The starting design was a 69-residue minibinder with three helices, the first two of which made most of its contacts with the target, a LexA repressor DNA-binding domain-containing protein from Bacteroidota.

Target sequence: MRLASGNRRFRQSHVSLYSAILMYHDRASCQNPFRVSRRELMKHSAIRSYATYHKCMGELIANGLIEYEPSYHPNLASRVTLLNNNGEL

Starting binder: MEELIRELRERYRKYKEEGLSVSEFLRILLKAIKGFHRQDDKAFIAAIRRAFAAAEAKLKKKKKKKKNN

Predicted starting complex, target first:
Amino acid sequence: MRLASGNRRFRQSHVSLYSAILMYHDRASCQNPFRVSRRELMKHSAIRSYATYHKCMGELIANGLIEYEPSYHPNLASRVTLLNNNGEL
Amino acid sequence: MEELIRELRERYRKYKEEGLSVSEFLRILLKAIKGFHRQDDKAFIAAIRRAFAAAEAKLKKKKKKKKNN
Repeated sequence: MRLASGNRRFRQSHVSLYSAILMYHDRASCQNPFRVSRRELMKHSAIRSYATYHKCMGELIANGLIEYEPSYHPNLASRVTLLNNNGEL
Repeated sequence: MEELIRELRERYRKYKEEGLSVSEFLRILLKAIKGFHRQDDKAFIAAIRRAFAAAEAKLKKKKKKKKNN
């Protein structure tokens, strides 16, 4: 079954989350990958629900905007890779 | 919304290449996002595009002032 929502139904939360990701990428001197915590991203994106955060992150990943590697340790920040359109090939 | 994300990505890259303050750009943008509380996508898009324009104007003014000094 093809998901009709796979047409990138991005909402305000996706824009805010992506903007927060860019902010931390810039603070990491544009390094890829870079570390940023869920707490930091939720705070700056104004996403108050962990479920919404996970959904938005998953949709950013599925559309090739970022890569996401969960941390081995609960308190260590995850690694994020900022992708451009070249990430499709 | 996909267009906003694409435009945001383009501006992020462009401002870094031009030596403009990306941190100031993103600060202005995120402030506009946090201040927006309506469930109206058209209004959100308009607000973000206004924030894009305001941020770019401020960045270019700062660069011109610094060059003149």

All structures here, and all verdicts on whether a mutation helped, hurt or left binding alone, came from computation rather than measurement.

At the binder's N-terminus, Met1, Glu2 and Ile5 gathered around target Phe10. Further along helix 1, Leu8 and Arg9 lay against target Tyr18, while Tyr12 hydrogen-bonded to target His25 and the backbone of Asp26. Helix 2 set Leu26, Leu30 and Ile33 along the target helix between Val15 and Met23. From helix 3, Phe44 met target Gln12 and Val15, and Asp41 formed a salt bridge with target Arg11. Each variant was built on the best design so far, the incumbent, and compared with it.

The first variant, Ser23→Asp + Arg38→Gly + Phe44→Met, left predicted affinity about the same. Asp23 formed a salt bridge with target Arg27 but also sat near the negative charge of target Asp26. Gly38 lost the backbone hydrogen bond to target Gln12, and Met44 traded target Val15 for Arg11. Gains and losses may have cancelled, and the starting design stayed.

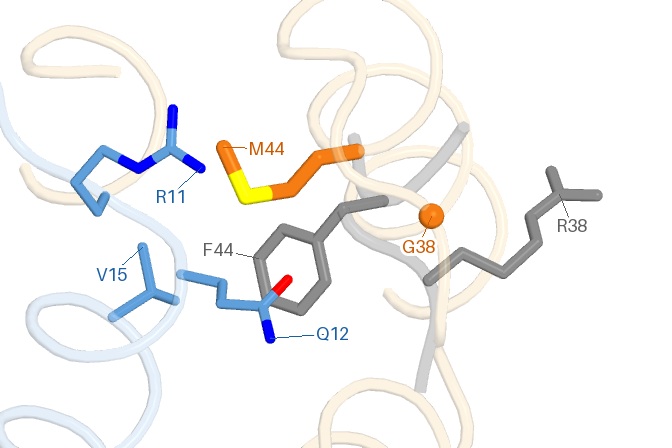
Phe44→Met and Arg38→Gly are shown with old side chains in gray, new in orange, and target Arg11, Gln12 and Val15 in blue. Only one of the repeated predictions is pictured each time, with dashes for its possible hydrogen bonds; the description keeps to bonds found in a majority of the models.

Glu2→Leu was predicted to strengthen binding. The glutamate had rested on target Phe10, and leucine kept that contact while adding target Asn7. A nonpolar side chain probably suits the aromatic ring better than a carboxylate does. Elsewhere, binder Arg9 gained a hydrogen bond to the backbone of target Leu83, and binder Arg13 reached target Leu89. This variant became the incumbent.

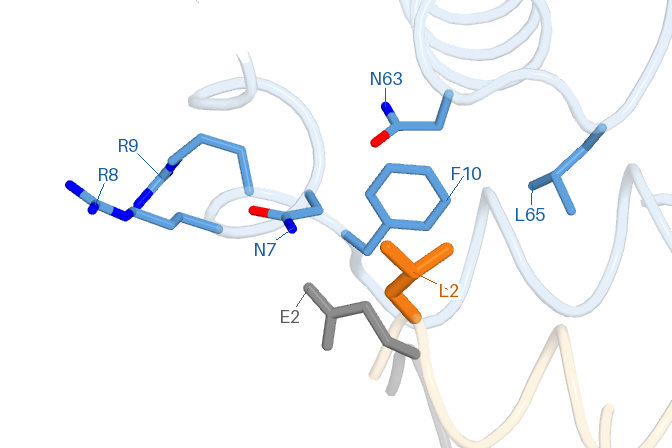
Glu2→Leu is shown with target residues including Asn7, Phe10, Asn63 and Leu65.

With Tyr12→Phe, predicted affinity decreased. The ring still lay against target Leu22 and now touched Cys30, but without its hydroxyl it no longer hydrogen-bonded to target His25 or the backbone of Asp26. Since only the hydroxyl was removed, those polar interactions are the likely reason tyrosine was preferred.

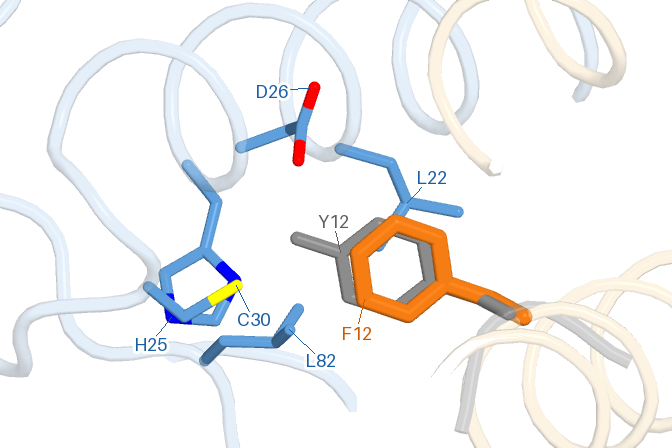
Tyr12→Phe appears beside target Leu22, His25, Asp26 and Cys30.

Met1→Phe + Leu4→Met + Leu26→Asp was predicted to bind far worse. Phe1 kept methionine's partners and added target Gln12, and Met4 settled onto target Val15. On helix 2, however, the new aspartate lost leucine's contact with target Leu22 and sat near the target's own Asp26. Putting a negative charge beside another, on a largely nonpolar patch, is a plausible cause, though that mutation was not tested alone.

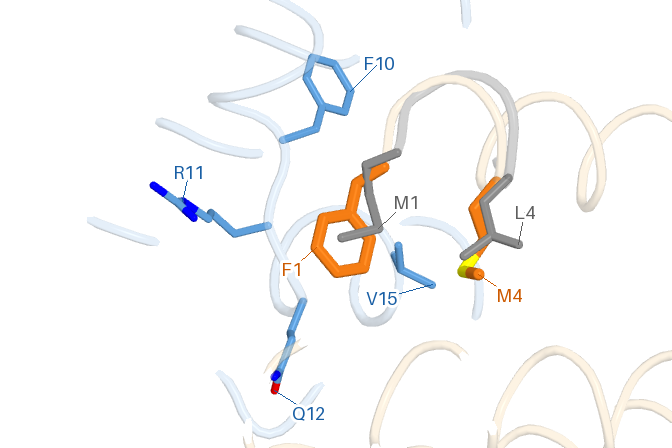
Met1→Phe and Leu4→Met are drawn with target Phe10, Arg11, Gln12 and Val15.

Leu8→Ala made no real difference to predicted binding. Leucine had touched target Tyr18, Ser19 and Leu22, whereas alanine only grazed Leu22. Binder Leu4 and Leu29 picked up contacts with target Val15 and Ser19, respectively, which may have compensated for the missing bulk. The mutation was not kept.

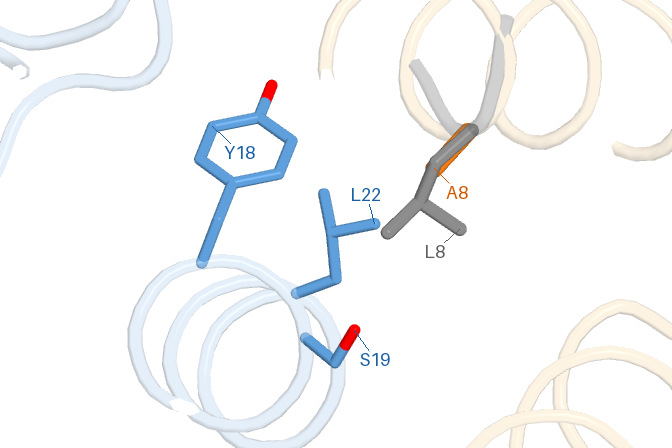
Leu8→Ala is shown with target Tyr18, Ser19 and Leu22.

Phe36→Tyr came out about level by the score, leaving the incumbent in place. At the end of helix 2, phenylalanine had leaned on target Gln12, which tyrosine hardly reached. Binder Gln39 and Asp41 gained hydrogen bonds to that same glutamine, perhaps offsetting the looser ring contact.

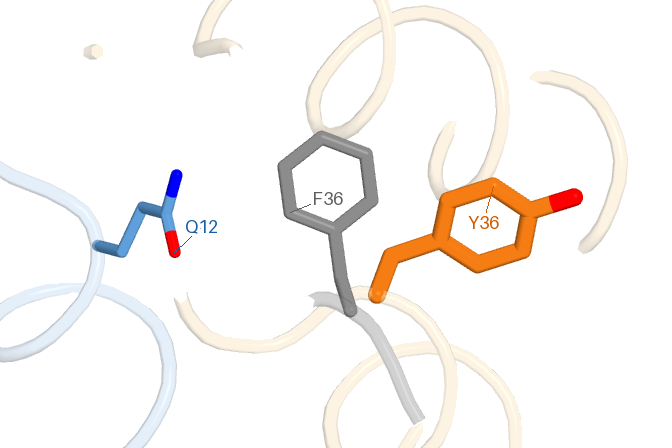
Phe36→Tyr appears next to target Gln12.

For Leu2→Tyr + Leu4→Asn + Val22→Asn, predicted affinity decreased sharply. Tyr2 stayed on target Phe10 and exchanged the Asn7 contact for a hydrogen bond to target Asn63. The new asparagines kept their predecessors' neighbors, but the binder's Arg9 and Arg13 let go of target Leu89, and its Ile33 left target Val15. Asparagine is polar and a poor helix former, which may have contributed, although the mutations cannot be separated here.

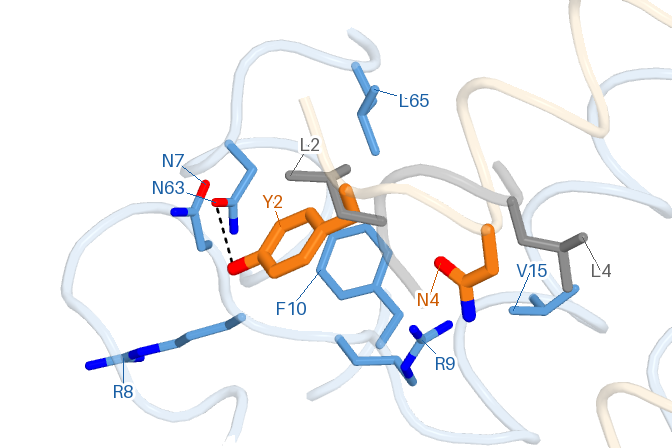
Leu2→Tyr and Leu4→Asn are shown with target residues including Asn7, Phe10, Val15 and Asn63.

Leu2→Arg + Ile5→Phe + Ile33→Val was far inferior by the score. Arg2 left target Phe10 for Asn63, Phe5 lost isoleucine's contacts with target Phe10 and Tyr18, and the shorter Val33 lost target Ser16 and only brushed Val15. The whole binder shifted, with its Leu8 losing target Ser19 and Leu22. Together the mutations seem to have spoiled the fit to the target's hydrophobic surface.

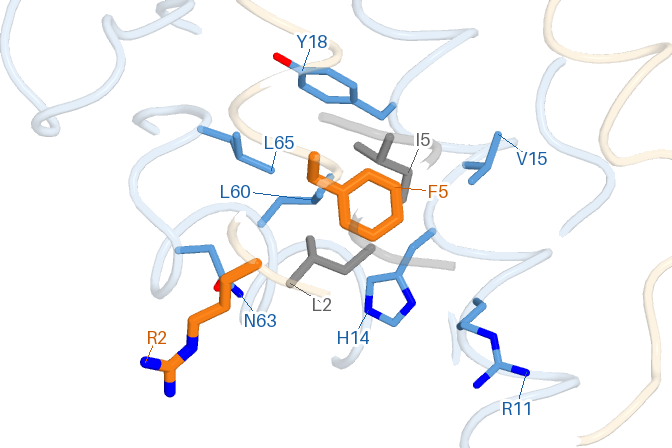
Ile5→Phe and Leu2→Arg are drawn with target residues including His14, Val15, Tyr18 and Asn63.

Leu26→Val + Leu29→Met + Phe44→Tyr was predicted to weaken binding. Val26 still met target Leu22 and Met23, Met29 lost a marginal contact with target Ser19, and Tyr44 added a hydrogen bond to the backbone of target Gln12. These contacts do not readily explain the decline.

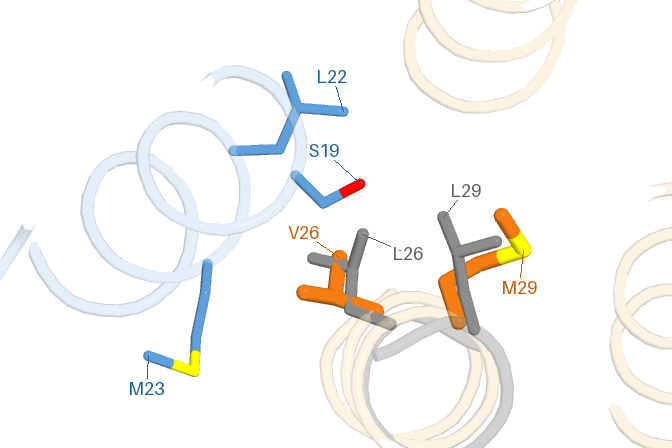
Leu26→Val and Leu29→Met appear with target Ser19, Leu22 and Met23.

Arg9→Trp lowered predicted affinity. Tryptophan retained target Tyr18 and Asn84 and added Leu22 and Leu82, while the hydrogen bond to the target backbone moved from Leu83 to Asn84. Neither it nor binder Arg13 now reached target Leu89. The long, flexible arginine may suit the target's C-terminal tail better than a rigid ring.

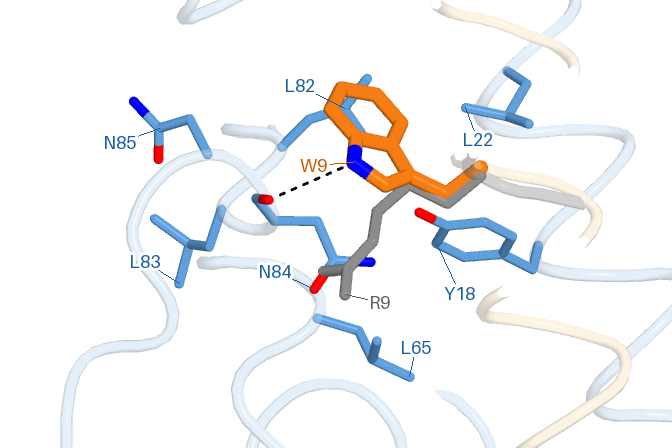
Arg9→Trp is shown with target residues including Tyr18, Leu22, Leu82, Leu83 and Asn84.

Leu2→Glu + Leu4→Arg + Ile33→Lys was predicted to bind much worse. The binder could not be placed reliably, so there were no new contacts to interpret. Each mutation put a charge where a hydrophobic side chain had faced target Phe10 or Val15, and the cost of burying those charges is a reasonable suspect.

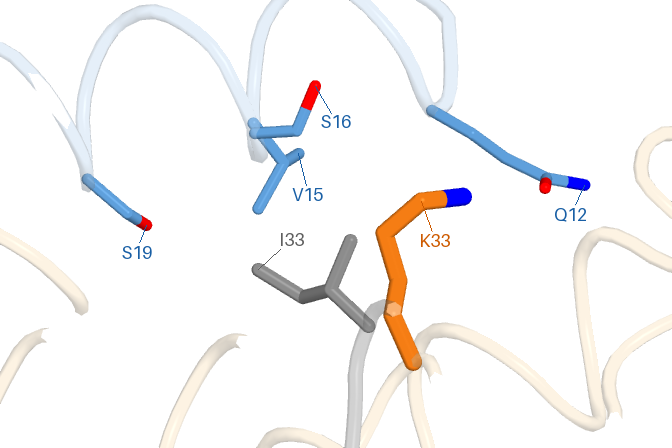
Ile33→Lys is shown with the variant laid onto the earlier design's pose, beside target Gln12, Val15, Ser16 and Ser19.

Lys16→Phe was inferior by the score. Both side chains touched target Cys30 from the far end of helix 1. Elsewhere, binder Ser23 gained a hydrogen bond to target Asp26, but binder Leu8 lost target Ser19 and binder Ile33 lost target Val15. The ring found no new partner and may have disturbed packing further away.

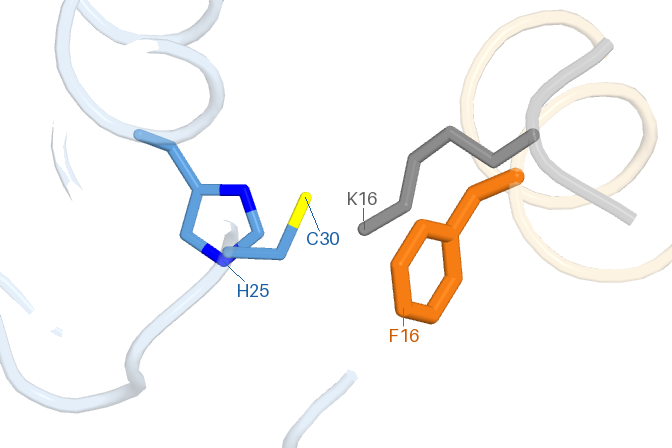
Lys16→Phe appears beside target His25 and Cys30.

With Leu8→Ile + Lys16→Arg + His37→Leu, predicted affinity increased. Ile8 kept only target Tyr18 among leucine's partners. Arg16 stayed on target Cys30 and added a hydrogen bond to the backbone of target Leu89. In the loop after helix 2, where histidine had made no lasting contact, Leu37 took over from Phe36 against target Gln12, and binder Gln39 and Asp41 hydrogen-bonded to that glutamine. Either end of the interface could account for the gain, and all three mutations passed into the new incumbent.

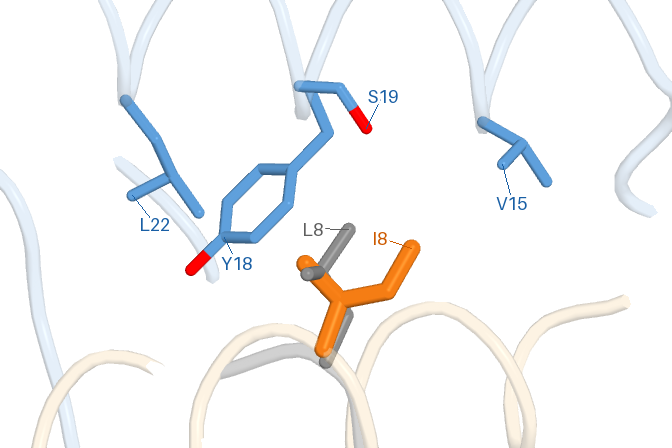
Leu8→Ile is drawn with target Val15, Tyr18, Ser19 and Leu22.

Leu2→Glu, which restored the starting residue, was predicted to weaken binding. Glutamate still touched target Phe10, but binder Arg9 lost target Asn84 and Leu89, and binder Tyr12 also lost Leu89. The preference for leucine thus held in both directions, consistent with a nonpolar residue here helping to seat all of helix 1.

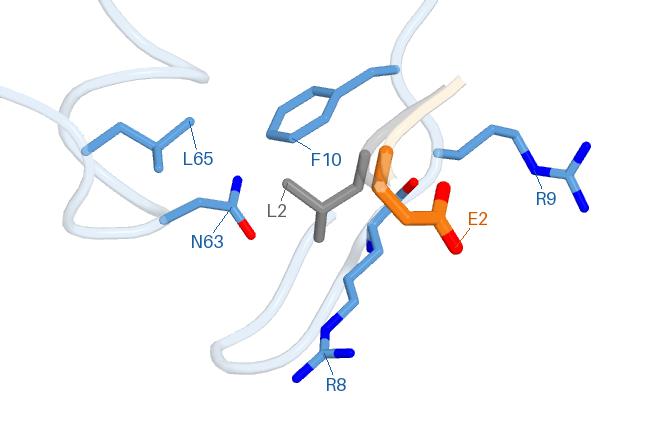
Leu2→Glu is shown with target Arg8, Arg9, Phe10, Asn63 and Leu65.

Leu2→Glu + Glu17→Arg + Asp40→Ser was predicted to bind worse. Binder position 17 stayed off the target, and position 40 still only skimmed target Gln12. Glu2 remained on target Phe10, but binder Ile5 lost target Leu65 and binder Arg9 lost its hydrogen bond to target Leu83. Given its effect alone, the glutamate could be enough to explain this.

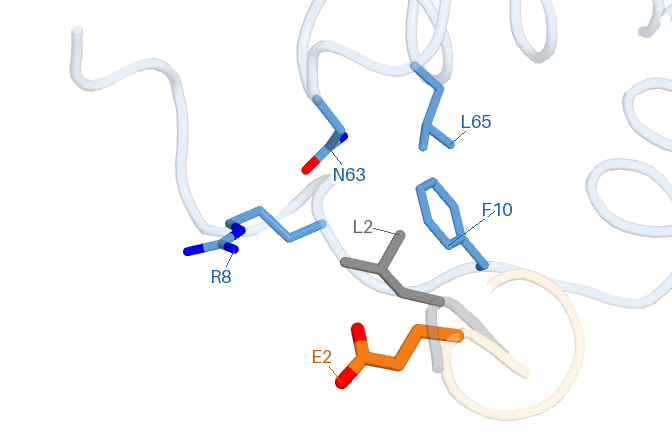
Leu2→Glu appears with target Arg8, Phe10, Asn63 and Leu65.

Leu2→Glu + Phe36→Ala + Glu56→Gly also decreased predicted affinity. Binder position 36 was barely in reach of target Gln12 before or after, and position 56 on helix 3 made no steady contact. Binder Ile5 again lost target Leu65 and binder Arg9 loosened from the target's tail, pointing to Glu2, though a helix-weakening glycine may have played a part.

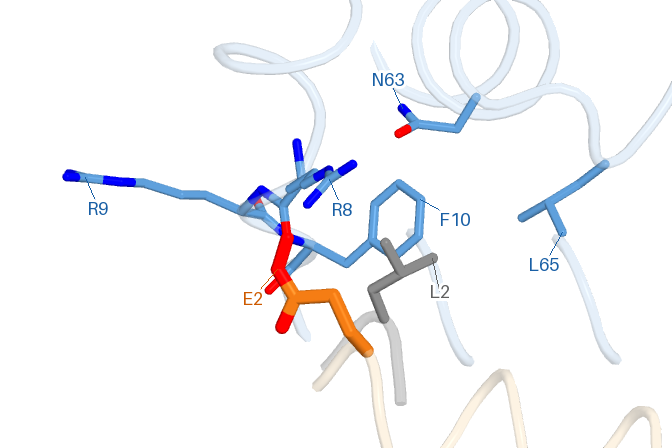
Leu2→Glu is drawn among target Arg8, Arg9, Phe10, Asn63 and Leu65.

Leu26→Tyr was predicted to weaken binding greatly. Tyrosine kept target Leu22 and Met23 and added Ser19, and binder Arg16 gained a salt bridge with target Asp26. Yet the binder's Arg9 and Arg16 lost their hydrogen bonds to the target's tail, and its Ile5 lost target Leu65. The larger ring may have acted as a wedge, fitting at the expense of helix 1.

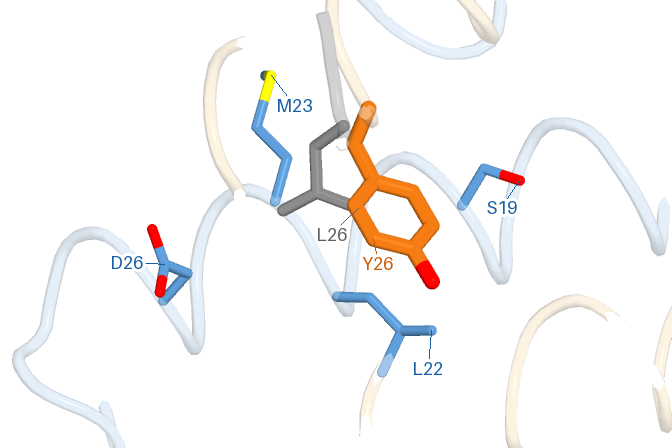
Leu26→Tyr is shown with target Ser19, Leu22, Met23 and Asp26.

The best design overall carried Glu2→Leu + Leu8→Ile + Lys16→Arg + His37→Leu. It was predicted to bind better than the start, with a confidently modelled interface.

Final binder: MLELIREIRERYRKYREEGLSVSEFLRILLKAIKGFLRQDDKAFIAAIRRAFAAAEAKLKKKKKKKKNN

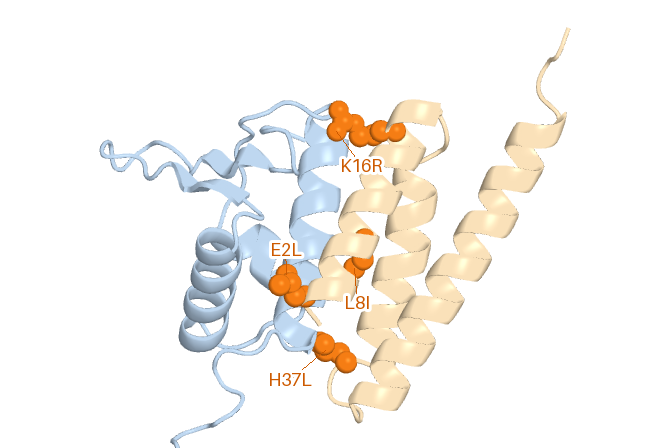
The final complex is shown with the target in pale blue, the binder in pale orange and the side chains that differ from the start as orange spheres.

For this target, the predictions favored a strip of medium-sized aliphatic side chains: binder Leu2 on target Phe10, binder Ile5 among target Phe10, Val15, Tyr18 and Leu65, and binder Leu26, Leu30 and Ile33 along the target helix. Single mutations supported leucine at positions 2 and 26, while the case for the others rested on contacts or combined mutations.

Around that strip, they favored hydrogen-bonding groups: tyrosine at position 12 for target His25 and the Asp26 backbone, and arginine at position 9 for the target's tail. Binder Arg16 and Leu37 belonged to a favorable set whose members were not tested separately. Position 8 tolerated alanine, and position 36 tolerated tyrosine.

The predictions disfavored glutamate at position 2, loss of the hydroxyl at 12, and the aromatic residues tried at 9, 16 and 26. Combinations that put charges into the hydrophobic strip fared especially badly. A side chain that gained contacts of its own could still lower predicted affinity, particularly when helix 1 lost part of its hold on the target's tail.